# Mutations in a minibinder against a Paenibacillus bactofilin family protein

The target is a bactofilin family protein from Paenibacillus: MFKSNKASVQPTNTLIGYGTQVEGKLICETSLRIEGNFRGEIECSRDVVIGESGIAHSSIQAADIVIAGQVHGDMRVSGKLTITPTGRLYGNITSGNLIIHEGATFVGASIMSKDEDSPVISLQVDNNKRQAAAASEQEN

Starting binder: SNLIIEVPAGVQTEEVVQEAFDLYKEYKDQYPQVFIVFEIDDESLIEKYSKLARKNKAIPVFVLQ

Modelled complex:
Amino acid sequence: MFKSNKASVQPTNTLIGYGTQVEGKLICETSLRIEGNFRGEIECSRDVVIGESGIAHSSIQAADIVIAGQVHGDMRVSGKLTITPTGRLYGNITSGNLIIHEGATFVGASIMSKDEDSPVISLQVDNNKRQAAAASEQEN
Amino acid sequence: SNLIIEVPAGVQTEEVVQEAFDLYKEYKDQYPQVFIVFEIDDESLIEKYSKLARKNKAIPVFVLQ
């Protein structure tokens, strides 16, 4: 019944509300917020937010993702993936930027960043003392 | 570009875990973010290492073997 009289363009957003259960493939060209239970596949052109009460057993492909709830599945994020302090992610990540807040849980089999400059220091019992020291001494 | 400090499953002595946090402290101002990746085979370690990471204001990531 209520209609906005706004002249500015505001995209229609999709909300899967608390207490809603959905199974299937969701293709969305606007922002998506999940507060209910979703299972399947999500392909969104814009933002996806899994709210604190949201539970998704789903692969998700989106521009940006914010995880405040629980997600089981692989994430393909062209922009930024953010896991808030309440967020729980179980799955593999491919993203441009990864931001994990204190308190969040991320458990995956692998992490793939589009940033090929991300150096790795791999620790060992005896050999990585030398490796770590060499890395800290890179003066040239 | 971020820095990744990887702690393999077979080498998680107290000394190696402390070295991971020492490296975090050394490098945290040189990178946008620094992640400590703990390779684990026991989910109970998630809470243990998350508590240590919060104390050190470090960002842990867990890879379940």
């Amino acid at each position: 019944m209520f209609k906005s009289n706004k002249a500015s363009v505001q995209p229609t957003n999709t909300l899967i509300g608390y207490g809603t259960q959905v199974e299937g493939k969701l293709i969305c060209e606007t922002s998506l917020r999940i507060e209910g239970n979703f299972r399947g596949e999500i392909e969104c052109s814009r933002d996806v937010v899994i709210g604190e009460s949201g539970i998704a057993h789903s692969s998700i492909q989106a521009a940006d993702i914010v995880i405040a709830g629980q997600v089981h599945g692989d994430m393909r994020v062209s922009g930024k993936l953010t896991i808030t302090p309440t967020g729980r992610l179980y799955g593999n990540i491919t993203s441009g930027n990864l931001i994990i807040h204190e308190g969040a849980t991320f458990v995956g089999a692998s992490i793939m960043s589009k940033d090929e400059d991300s150096p790795v220091i791999s620790l060992q019992v005896d050999n990585n003392k030398r490796q770590a020291a060499a890395a800290s001494e890179q003066e040239n | 570009s971020n820095l990744i400090i990887e702690v393999p499953a077979g080498v998680q002595t107290e000394e190696v875990v402390q070295e991971a946090f020492d490296l975090y402290k050394e490098y945290k101002d040189q990178y946008p973010q620094v992640f400590i990746v703990f390779e684990i085979d026991d989910e109970s370690l998630i809470e243990k290492y998350s508590k240590l990471a919060r104390k050190n204001k470090a960002i842990p990531v867990f890879v379940l073997q």

All structures and binding outcomes described here are computed predictions rather than measurements.

## Edges of the interface and the first helix

With serine in place of Asn2, glycine in place of Gln33 and glutamate in place of Arg54, the binder looks like a step backward in predicted binding from the starting design, which remains the reference. Originally, Asn2 makes a backbone hydrogen bond to target Ser118, Gln33 in the second strand rests against target Ile99, and Arg54 grazes target Glu102 and Gly103. The mutant cannot be placed reliably, possibly because glycine loosens the strand or Glu54 repels target Glu102.

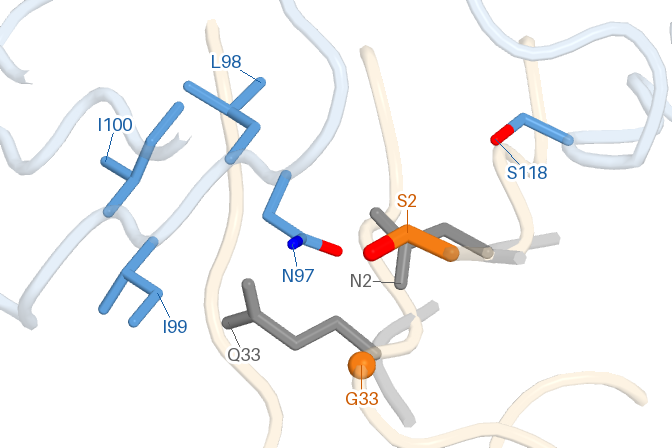
Serine in place of Asn2 and glycine in place of Gln33 near target Ile99 and Ser118, with old side chains gray, new ones orange and target residues blue. Here and below, any dashes link polar atoms that lie close in one sampled model; a bond that most other predictions lack is treated as absent in the text.

Computed against the reference, glutamate in place of Pro32, valine in place of Ile36 and asparagine in place of Gln65 leave binding about level. None of these positions holds a steady target contact before or after, and the mutations are dropped.

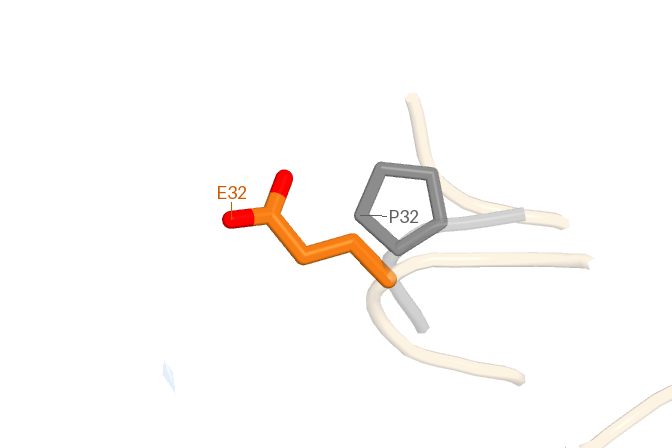
Glutamate in place of Pro32, with no target residue near enough to draw.

The predicted verdict on serine in place of Ala20 is improved binding, and this design becomes the reference. Either residue only brushes target Leu123 from the first helix, so the contacts do not explain the gain.

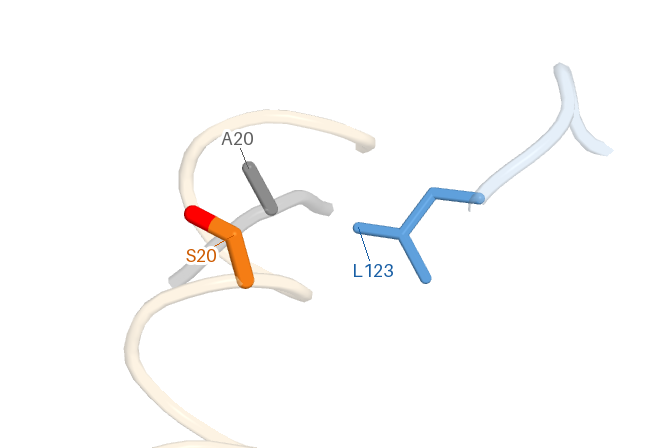
Serine in place of Ala20 near target Leu123.

## The strands and their neighbors

For the design with arginine in place of Leu3, the modelled interface binds far worse. Leu3, in the first strand, lies against target Pro119 and Ile121, and no dependable bound arrangement emerges with arginine. This nonpolar patch probably accommodates a charge poorly, and leucine stays.

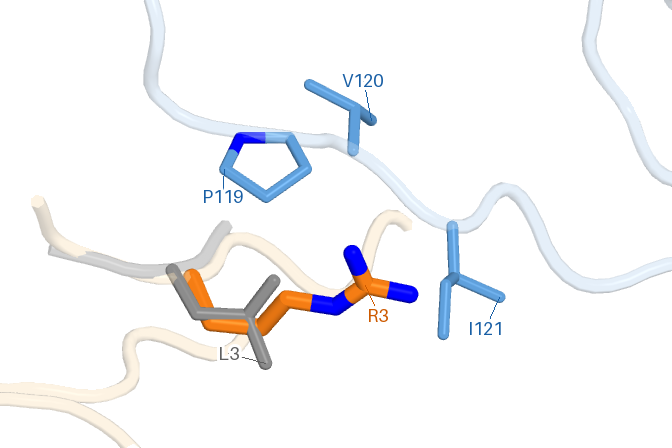
Arginine in place of Leu3 near target Pro119, Val120 and Ile121.

With lysine in place of Ile5 and glutamate in place of Gln33, binding drops sharply, according to the model. In the reference, Ile5 touches target Leu123, while Gln33 meets target Ile99 and hydrogen-bonds to the backbone of target Ile100. The mutant's placement is uncertain, and it is discarded. Either new charge could be unwelcome beside these hydrophobic residues.

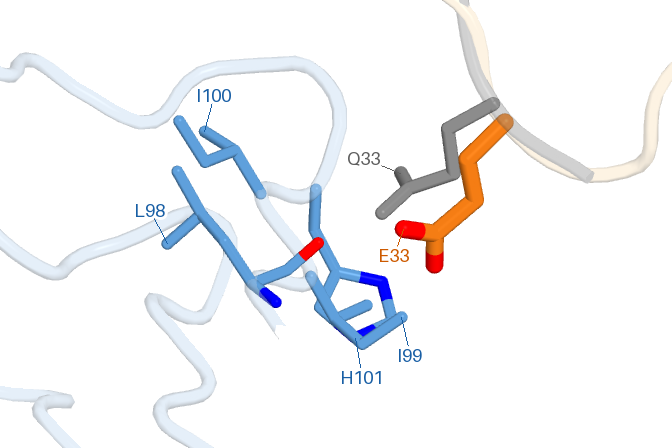
Glutamate in place of Gln33, overlaid on the earlier pose, near target Leu98 to His101.

The design with methionine in place of Ile4 and proline in place of Leu64 looks like a large improvement in predicted binding, and becomes the reference. Met4 preserves backbone hydrogen bonds with target Pro119 and Ile121 and packing against target Val120. In the third strand, Pro64 trades a backbone hydrogen bond with target Gly108 for packing against target Val107 and Gly108. Binder Gln33 also gains a bond to the backbone of target Leu98. Flexible methionine may fit better, or proline may steady the strand's end, but their effects cannot be separated.

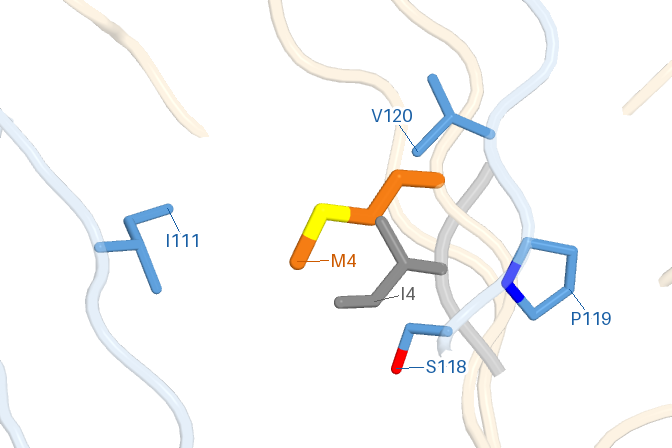
Methionine in place of Ile4 near target Ile111, Pro119 and Val120.

Relative to the reference, the computed binding outcome of arginine in place of Phe35 is flat, so phenylalanine stays. Arginine still lies against target Leu98 and Ile100, presumably through its aliphatic stem, and adds a hydrogen bond to the Leu98 backbone. Nearby binder Gln33 loses its contacts, which may cancel that gain.

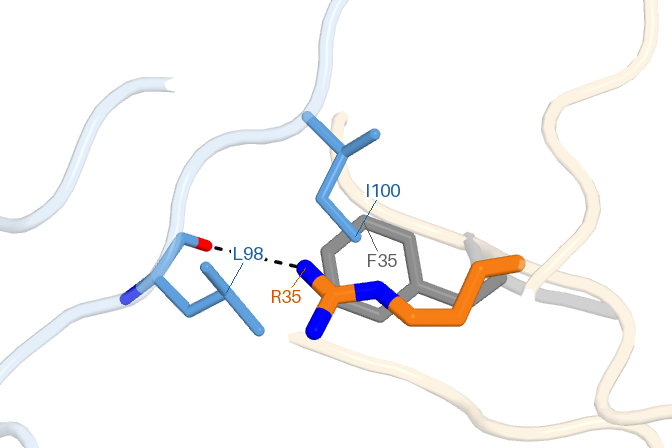
Arginine in place of Phe35 near target Leu98 and Ile100.

The predicted verdict on arginine in place of Glu6 and lysine in place of Arg54 is steady binding, and neither is adopted here. Arg6 retains backbone pairing with target Ile121 and Leu123 and adds a hydrogen bond to target Ser122. In the second helix, Lys54 skims target Glu102, whereas Arg54 sits near the like charge of target Arg88. These apparent benefits may be offset as binder Gln33 loses its bond to target Leu98.

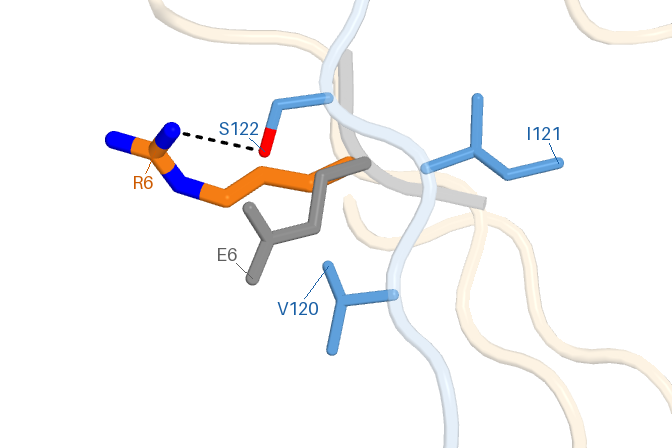
Arginine in place of Glu6 near target Val120, Ile121 and Ser122.

## From the first helix into the second strand

For the design with phenylalanine in place of Tyr31 and leucine in place of Gln33, the interface is predicted to bind far worse, and the reference stands. Phe31 keeps the loop's contact with target Pro119. Leu33 touches target Ile100, but its side chain cannot reproduce glutamine's hydrogen bonds to the target backbone, a plausible cost. Binder Val63 and Pro64 also lose packing, and gains elsewhere, including a salt bridge from binder Glu47 to target Arg88, do not compensate.

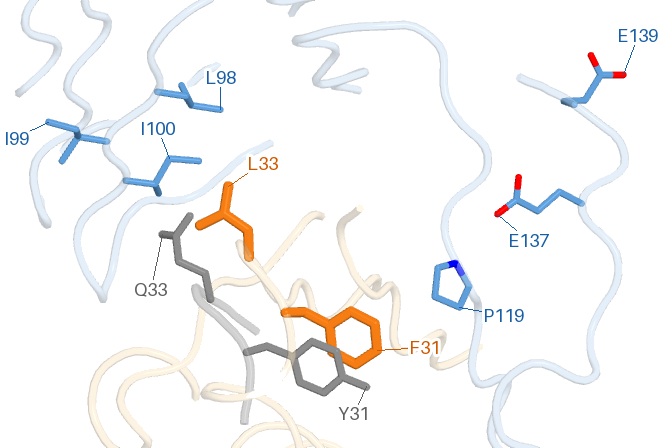
Leucine in place of Gln33 and phenylalanine in place of Tyr31 near target Leu98, Ile99, Ile100 and Pro119.

With valine in place of Asn2 and tyrosine in place of Leu23, modelled binding falls, and both are dropped. Position 2 has only glancing contacts either way, while Tyr23 reaches from the first helix to target Ile121 as well as Leu123. The contacts offer no clear reason for the decline.

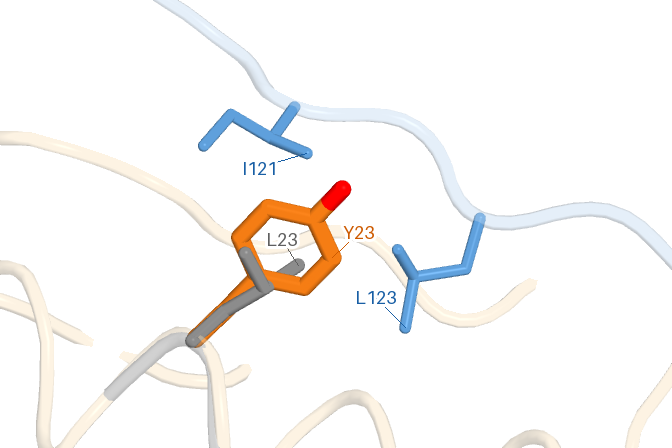
Tyrosine in place of Leu23 near target Ile121 and Leu123.

The design with tyrosine in place of Gln30 and tryptophan in place of Gln33 looks like a large step backward in predicted binding, and is discarded. Loop position 30 has no lasting target contact in either form. Trp33 keeps the hydrogen bond to target Leu98 and lies against target Ile99 and Ile100, but loses the bond to the Ile100 backbone. Its bulky ring may be a poor substitute for an amide that both donates and accepts hydrogen bonds.

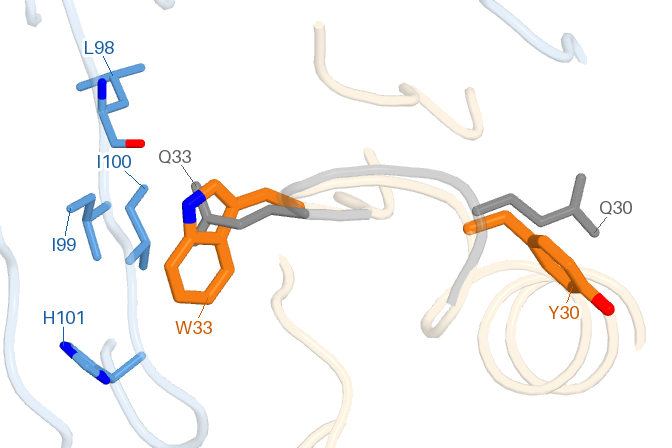
Tryptophan in place of Gln33 and tyrosine in place of Gln30 near target Leu98 to His101.

## The first strand and surrounding contacts

Computed against the reference, lysine in place of Met4, aspartate in place of Glu6 and proline in place of Ser20 are strongly negative for binding, and none is kept. Backbone pairing survives and Pro20 meets target Leu123, but the binder shifts. Position 4 loses its packing with target Val120, and binder Ile5 loses target Leu123. A charge beside valine and a proline within a helix are both plausible causes.

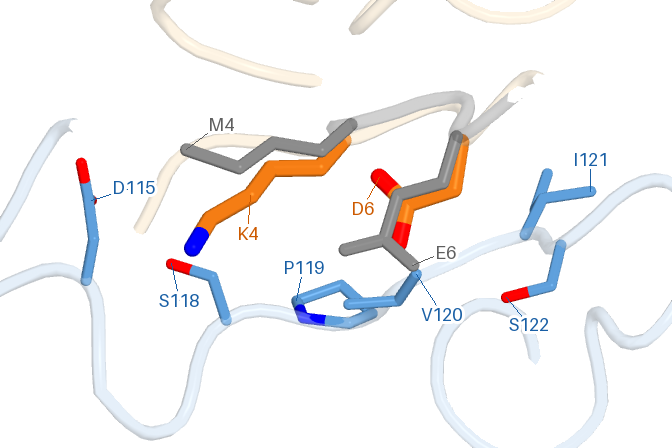
Aspartate in place of Glu6 and lysine in place of Met4 near target Pro119 to Ser122.

The predicted verdict on arginine in place of Glu6, leucine in place of Val11 and arginine in place of Lys25 is improved binding, making this the reference. Arg6 again hydrogen-bonds to target Ser122. In the following loop, Leu11 exchanges target Gln124 and Val125 for Asn127, and binder Pro8 settles against target Leu123 and Val125. Binder Ile5 loses target Leu123, binder Gln33 loses its bond to target Leu98, and position 25 has no steady contact. Since Arg6 brings no net gain alongside Lys54, the loop's repacking may matter, though no design isolates it.

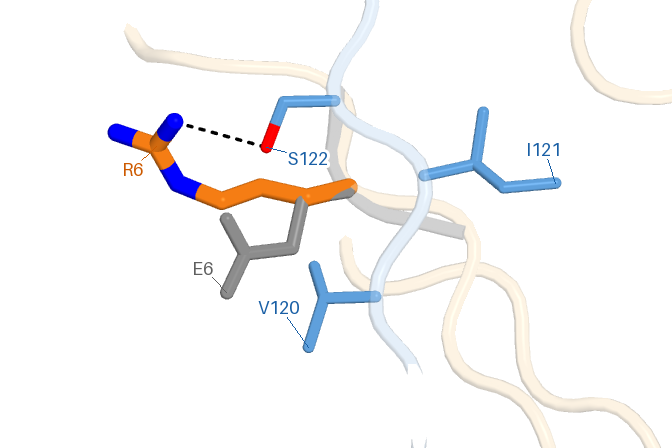
Arginine in place of Glu6 beside target Val120 to Ser122.

For the design with lysine in place of Arg6 and tyrosine in place of Lys57, expected binding is far weaker, so the reference holds. Lys6 keeps the backbone pairing but lacks the hydrogen bond to target Ser122, while loop position 57 touches target Glu102 either way. Binder Pro8 and Leu11 lose their packing. These losses may contribute, as may removing a positive charge beside the target's glutamate.

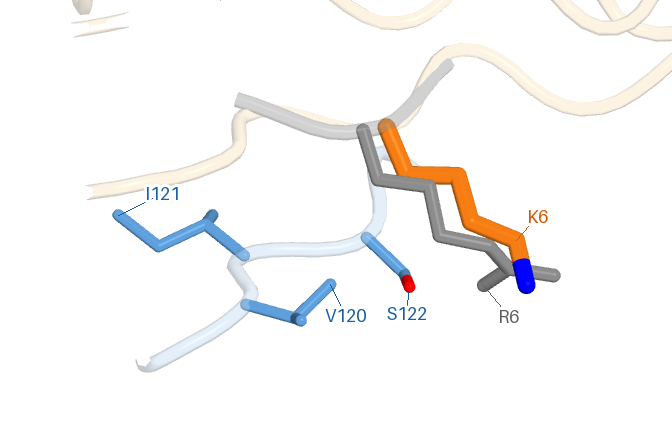
Lysine in place of Arg6 near target Val120, Ile121 and Ser122.

With serine in place of Asn2, aspartate in place of Glu19 and lysine in place of Gln33, binding drops steeply in the model, and the design is set aside. No trustworthy placement results. The shorter Asp19 may miss target Leu123, and lysine may not reproduce glutamine's bond to the backbone of target Ile100. Asn2 has only faint contacts to lose.

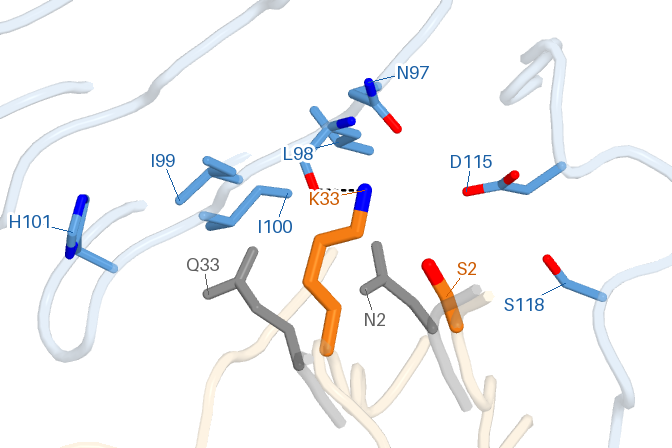
Lysine in place of Gln33 and serine in place of Asn2 near target Leu98, Ile99, Ile100 and Ser118.

The design with isoleucine in place of Leu3, proline in place of Ile46 and methionine in place of Pro60 looks like a major setback for predicted binding, and is dropped. Each position keeps its partners: target Pro119 and Ile121 for Ile3, target Val107 for Pro46 and, faintly, target Ala104 for Met60. Binder Pro8 and Leu11 again lose their packing, although other contacts return. Proline may also distort the second helix.

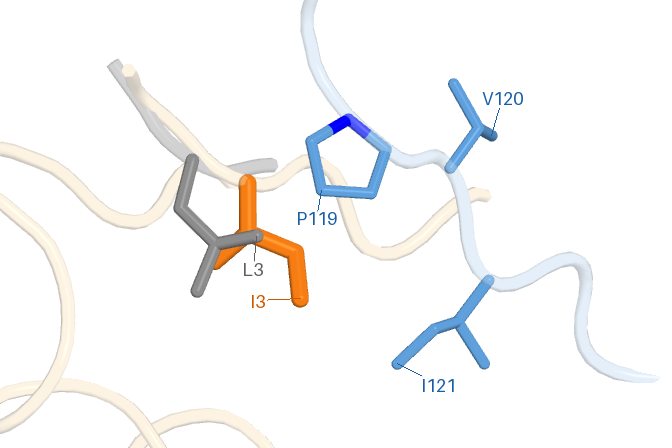
Isoleucine in place of Leu3 near target Pro119, Val120 and Ile121.

Relative to the reference, valine in place of Ile5, leucine in place of Tyr27 and valine in place of Tyr31 are computed to be very unfavorable for binding, and are not retained. Ile5 only grazes target Ile121, but the tyrosines cover target Ile121 and Pro119. Smaller side chains may leave that surface poorly covered, though the mutant's position is too uncertain to tell.

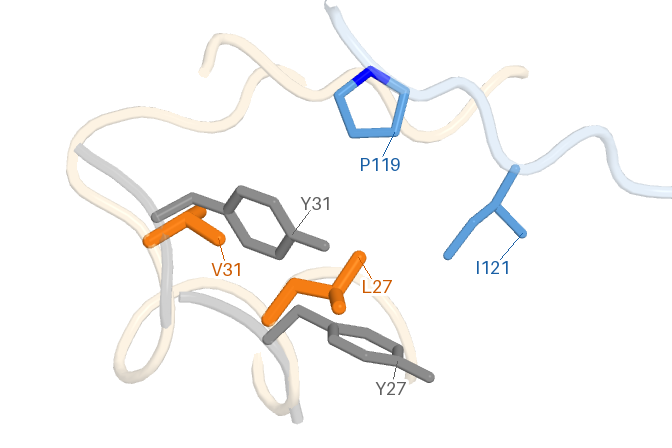
Leucine in place of Tyr27 and valine in place of Tyr31, overlaid on the earlier pose, near target Pro119 and Ile121.

The predicted verdict on methionine in place of Gly10 is worsened binding, and glycine stays. Gly10 brushes target Val125, whereas methionine finds no steady partner. Binder Pro8 loses target Val125, and binder Leu11 moves from target Asn127 to Gln124. Glycine's flexibility probably permits the loop shape that supports the reference's contacts.

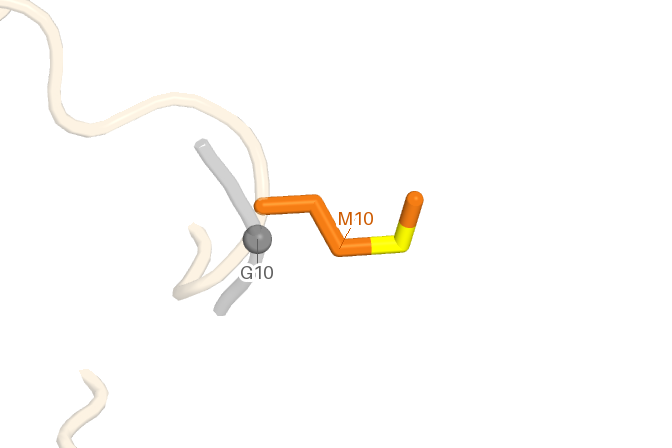
Methionine in place of Gly10, with the old binder overlaid on the new pose and no target residue near enough to draw.

## The whole interface

The best design is predicted to bind far better than the start. It carries methionine in place of Ile4, arginine in place of Glu6, leucine in place of Val11, serine in place of Ala20, arginine in place of Lys25 and proline in place of Leu64.

Final binder: SNLMIRVPAGLQTEEVVQESFDLYREYKDQYPQVFIVFEIDDESLIEKYSKLARKNKAIPVFVPQ

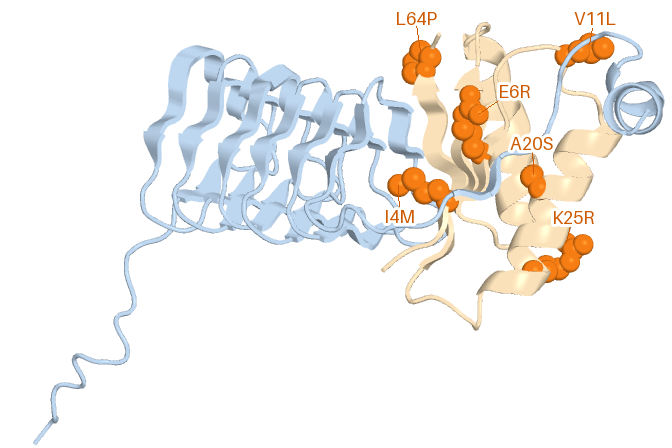
The final complex, with the target pale blue, the binder pale orange and side chains that differ from the start as orange spheres.

The predictions favor a binder that pairs its backbone with two target strands: Met4 and Arg6 along target Pro119 to Leu123, and Phe62 along target Phe106 to Gly108. Nonpolar and aromatic side chains cover the adjoining surface, with Leu3, Tyr27 and Tyr31 over target Pro119 and Ile121, Val16 and Leu23 on target Leu123, and Ile46 and Pro64 on target Val107. Binder position 35 accepts phenylalanine or arginine against target Leu98 and Ile100.

The favored binder also has glutamine at 33 to bond with the target backbone, arginine at 6 to reach target Ser122, serine at 20, and glycine at 10 in the loop bearing Pro8 and Leu11. The predictions argue against arginine at 3 and methionine at 10. Less certainly, because these mutations occur only in combination, they disfavor replacing Gln33, lysine at 4 or 5, smaller residues at 27 and 31, and proline within either helix.